User: The target is an L,D-TPase catalytic domain-containing protein from Verrucomicrobiota.

Target sequence: MKTITAAFRLTWLMLGLVACSHGKKLPAAAAPQPAGPVQRLVVSVTEQQMVTFEDNRPRRLYQVSTSRFGTGGQRGTYFTPLGHLEVVEIIGQGLPVGAKLKAGQHTGEIVPVNALGRDPIVTRVIRLRGLERRNLWTQERMIYIHGTPEESKLKTPASYGCIRMASADIIRLCQWIKIGTRVDIVAGKVPAPNLLP

Starting binder: MKELKKKLKKVLDEAMKAVKKEAEKNPELKKKVEKIAKEFLKRGGKSTEDFTEAMILVSLVVGPYSDEAKELFDEFWDLLEKVEDKEAALQ

Predicted starting complex, target first:
């Protein structure tokens, strides 16, 4: 990665977008005030992507799979909810890739990636609480962010309501999230952070 | 591994060419991309974390302006995941 990063910096500089600011020392500024939650993530249904933010700065981008049926918050549906939510529980710490989870418990089975005809919950579960009237039923509907063995179907809407991730990605995500991490699920693209002072 | 990293570099180069092409036509995009680049260099421009942040920001701001650039960034993220997965498997 470091060698690739150095090469990509050369490409970046060759575009000529930054040459005029080089060498100017900026005044020491007071620490930036947080513009919102220190840790938040945004799921874009249209893009089938998740971006994590720390102090309103993007951190990582993950591919996801949301509901094949679309978005909504009604009980008895297979929609992915929209709006503001938060992390309330993280299940599966220490479990290996593909560890099958049922009712919050490891069953002892390991499910191979892309095993035919199989889509149990694997590896990690992140339980969510809705923070808006339109998504208050999220917990009762058992809508989670979770690992899936169907990694070939990521980047497409293929779930029954949950936000599904590759096992390696949800392990990385769970190393960062904590209870109270804000989750925003949007129909459109992930909004760019405000870049103006 | 070497071939995958070469492809990753090529796709990023193509994505940034598409960004430059669109920024030349769109002053608001150019301002946003220039601000991202200035902040990256201000931070030293060397860490994987700062580079990743910069690339995510560029992909977010260019998306409304260029489907071509957005698609190239989507390919870049796919390749980056594969590189990271192979590096983890070698540990």

Every structure and binding outcome here is computed, not measured.

Round 1 is G63S/D74R. Binder G63 hydrogen-bonds through its backbone to target K189, and D74 grazes target Q49. What happens?

Reply: The pair outperforms the start in silico and becomes the incumbent. The pose shifts, S63 brushes target E47, and R74 hydrogen-bonds to the target backbone at E47 and K155. Arginine's reach may help, though neither edit is tested alone.

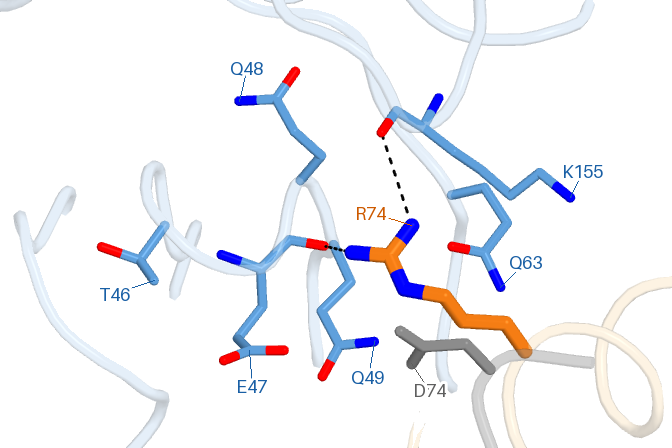
D74R near target E47, Q49 and K155, with the old side chain gray, the new one orange and target residues blue. These views use one predicted model apiece and draw its polar contacts as dashes; the text follows the consensus of the predictions, so the two can differ.

User: What about E81N? Binder E81 sits near the like-charged target D169.

Reply: The modelled interface improves greatly, and E81N is kept. In a shifted pose, N81 lightly contacts target R60, L61, Y62, D169 and R172. The neutral amide probably relieves repulsion while staying polar.

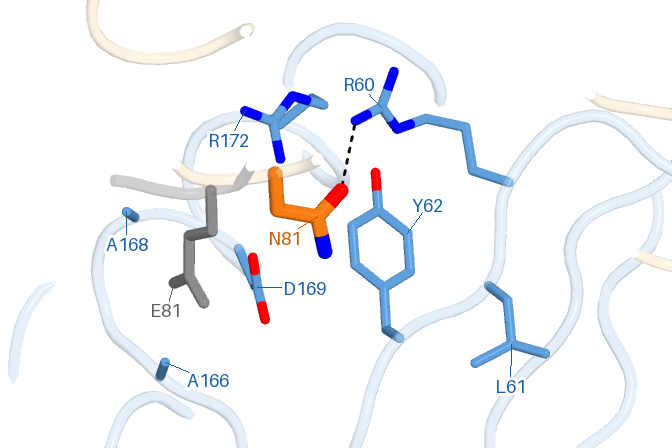
E81N among target R60, L61, D169 and R172.

User: And D50K/E87L? Binder D50 salt-bridges target R57, while E87 has no lasting partner.

Reply: Predicted binding is about the same, so the incumbent stays. The pose moves, K50 finds no stable contact and L87 grazes target A19. The D50 bridge appears dispensable.

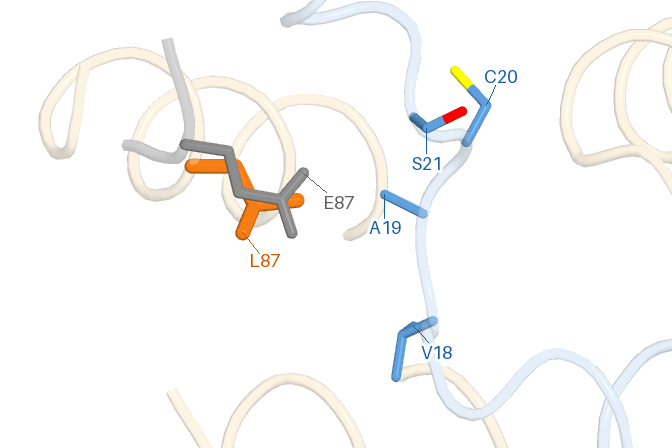
E87L beside target V18 and A19.

User: Round 4 is K20D/W77Q. Binder K20 rests against target M1 and hydrogen-bonds to T5; W77 lies against target L61.

Reply: This design is predicted to bind far better and becomes the incumbent. The pose shifts, with D20 hydrogen-bonding to target T3 and T5 and salt-bridging R9. Q77 still meets target L61, and binder E71 replaces D78 as the salt-bridge partner of target K155. Removing a positive charge near R9 or reducing bulk beside L61 could each explain the gain.

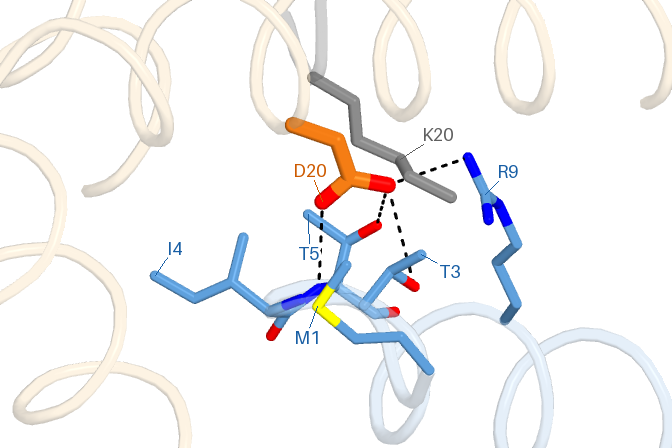
K20D with target T3, T5 and R9.

User: How does E71L/E87N fare? Binder E71 holds that bridge to target K155, and E87 now skims target A19.

Reply: It underperforms in silico and is dropped. Neither new residue holds a target contact, and binder L57 loses its packing against target L195. The missing bridge is the likelier cause, since leucine cannot pair with a charge and position 87 tolerates another substitution in round 3.

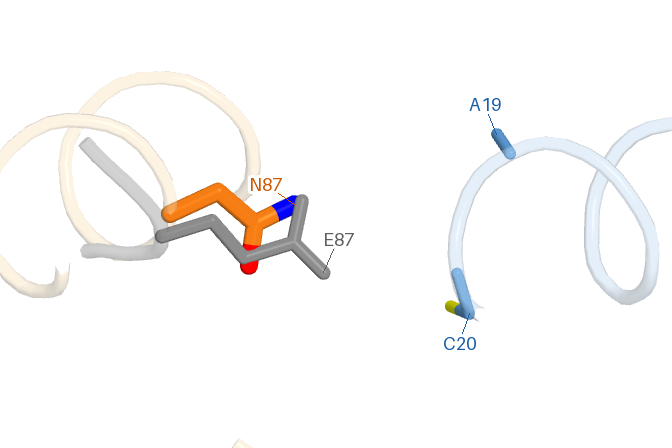
E87N near target A19 and C20.

User: What about D78T? Binder D78 lies close to another acid, target D169.

Reply: Expected affinity hardly changes, and the edit is not kept. T78 hydrogen-bonds to target Q63. The contacts don't explain why trading repulsion for a bond brings no gain.

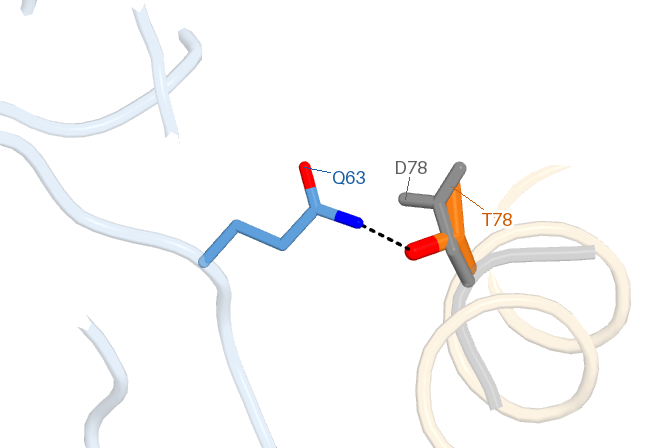
D78T beside target Q63.

User: Round 7 is D20T. Binder D20 engages target T3, T5 and R9.

Reply: It ties in silico, leaving the incumbent in place. T20 rests against target M1, and binder A37 gains contact with target I4. Aspartate's polar network therefore seems inessential, which cautions against crediting it for round 4.

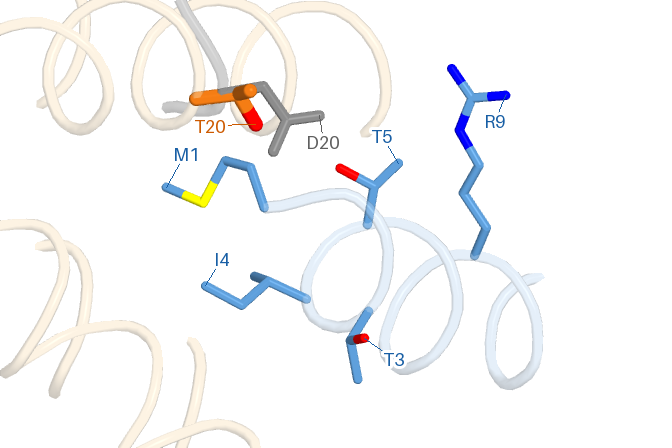
D20T near target M1, T3, T5 and R9.

User: And F40L/F76Y? Binder F40 contacts target F8 and T11, and F76 contacts target W12.

Reply: The modelled interface is comparable, so neither edit carries forward. L40 keeps both partners, Y76 only brushes W12, and binder V33 picks up target F8. An aromatic ring at 40 seems optional.

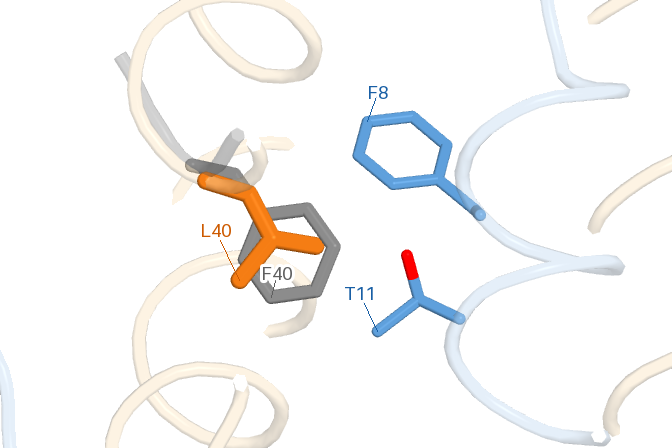
F40L against target F8 and T11.

User: What does K9E/L12F do? Binder K9 grazes target W12, and binder L12 sits against it.

Reply: It is predicted to bind about as well, and the incumbent stands. E9 hydrogen-bonds to target W12, F12 contacts target R9 and W12, and binder D13 bridges to R9. The added contacts bring no evident advantage.

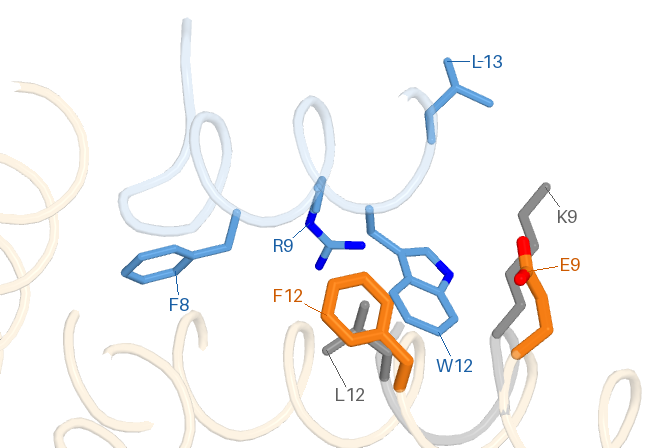
K9E/L12F around target R9 and W12.

User: Round 10 is F40H/G45S. Binder F40 leans on target F8 and T11, while loop residue G45 just reaches T11.

Reply: Affinity is expected to stay level, so both are set aside. H40 retains the packing and hydrogen-bonds to T11; S45 has no settled partner. The nearby threonine hydroxyl may accommodate a polar ring.

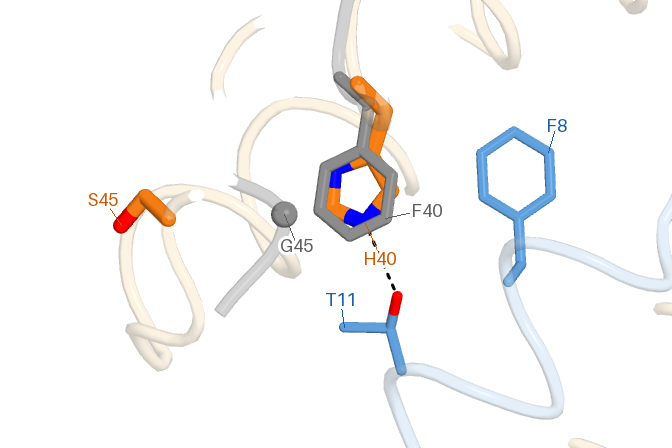
F40H/G45S near target F8 and T11.

User: How about M16G/K30T? Binder M16 nestles against target T5, F8 and R9, and K30 against target I4.

Reply: The variant matches the incumbent in silico without replacing it. The G16 backbone hydrogen-bonds to target T5, and T30 meets target M1. These contacts may offset the lost methionine packing.

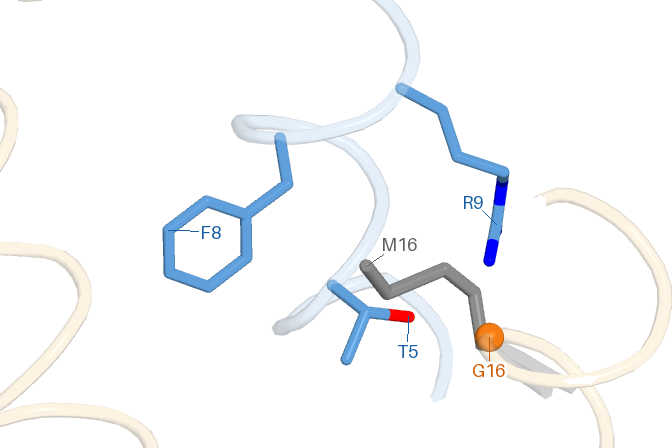
M16G beside target T5, F8 and R9.

User: And K9E/Q77S? Binder K9 lightly touches target W12, and Q77 rests on target L61.

Reply: Predicted binding holds steady, and the incumbent remains. E9 skims target W12 and L15, S77 still contacts L61, and binder V33 loses target I4. A small polar residue apparently suffices at 77.

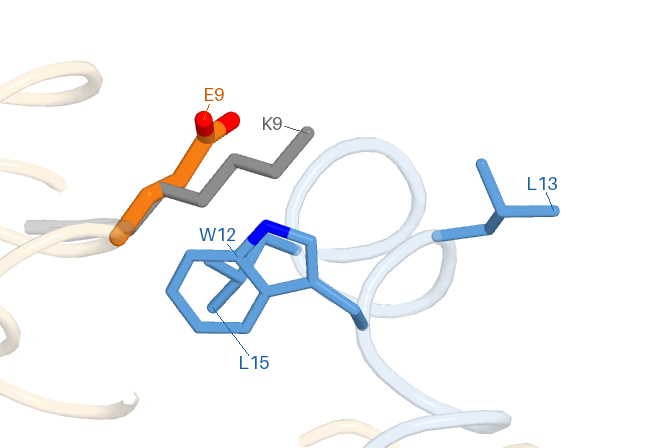
K9E near target W12 and L15.

User: Round 13 is F40Y/R74Q. Binder F40 contacts target F8 and T11. R74 hydrogen-bonds to target Q49 and the E47 and Q48 backbone, and lies against K155.

Reply: The modelled interface neither improves nor deteriorates appreciably, so the pair is not adopted. Y40 adds a hydrogen bond to T11, and Q74 keeps those to E47 and Q49. Binder D67 gains a salt bridge while D50 and K70 lose theirs. Hydrogen bonding may matter more than positive charge at 74.

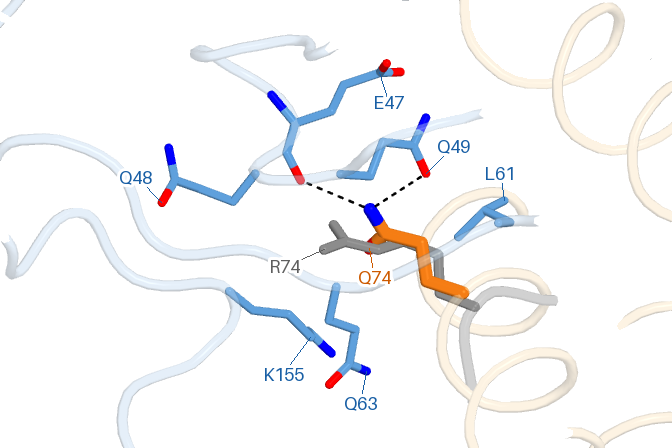
R74Q among target E47, Q48, Q49 and L61.

User: What about T52I? Binder T52 makes slight contact with target R59.

Reply: It makes little difference in silico and is left out. I52 only brushes target R59 and R60, probably burying too little surface for extra hydrophobicity to matter.

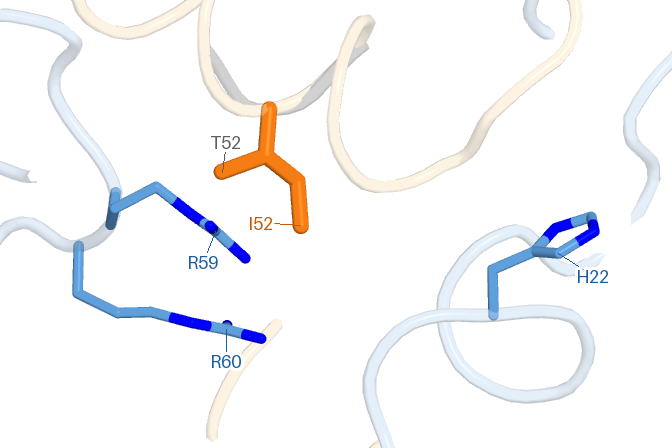
T52I near target R59 and R60.

User: And F51I/E53Y? Binder F51 sits against target F8, W12 and L15; E53 contacts target P58 and salt-bridges R57.

Reply: These edits are expected to reduce affinity, so the incumbent stays. I51 reaches only W12, and Y53 contacts R57 and P58 without the bridge. Binder D50 also loses its R57 bridge, and K35 its contact with target L196. Reduced hydrophobic coverage, lost charge pairing or both may be responsible.

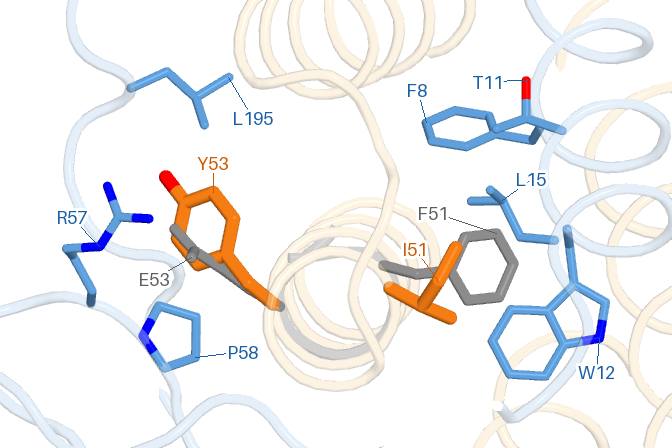
F51I/E53Y with target F8, W12, L15, R57 and P58.

User: Which design is best overall, and what does this target want?

Reply: The round 4 incumbent, K20D/G63S/D74R/W77Q/E81N, is predicted to bind far better than the start.

Its sequence: MKELKKKLKKVLDEAMKAVDKEAEKNPELKKKVEKIAKEFLKRGGKSTEDFTEAMILVSLVVSPYSDEAKELFREFQDLLNKVEDKEAALQ

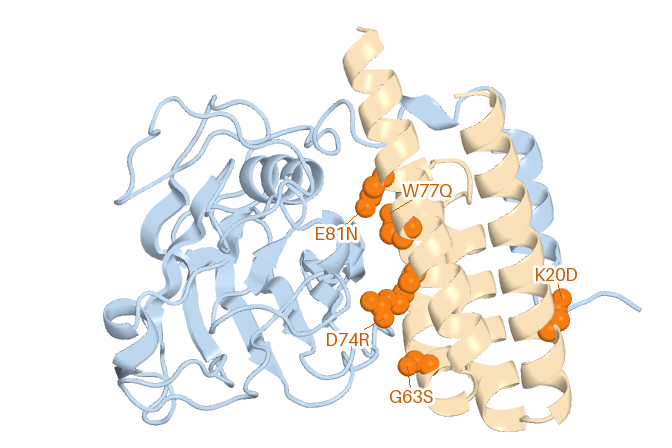
The final complex, with the target pale blue, the binder pale orange and side chains changed from the start as orange spheres.

The predictions favor hydrophobic coverage of the target helix bearing F8, W12 and L15, notably by binder F51. Binder I56, L57 and L60 cover another patch around target P58, L61 and the V190 to L195 loop.

In the binder's fourth helix, they favor a neutral amide at 81, the clearest single-edit gain. Paired edits also suggest a long hydrogen-bond donor at 74, a modest polar residue at 77, and acids at 71 and, in the third helix, 53, facing target K155 and R57 respectively. Binder positions 20, 40, 52 and 78 tolerate some variation.

The predictions argue against an acid at 81 beside target D169, against giving up the E71 bridge, and against shrinking F51 while removing the charge at 53.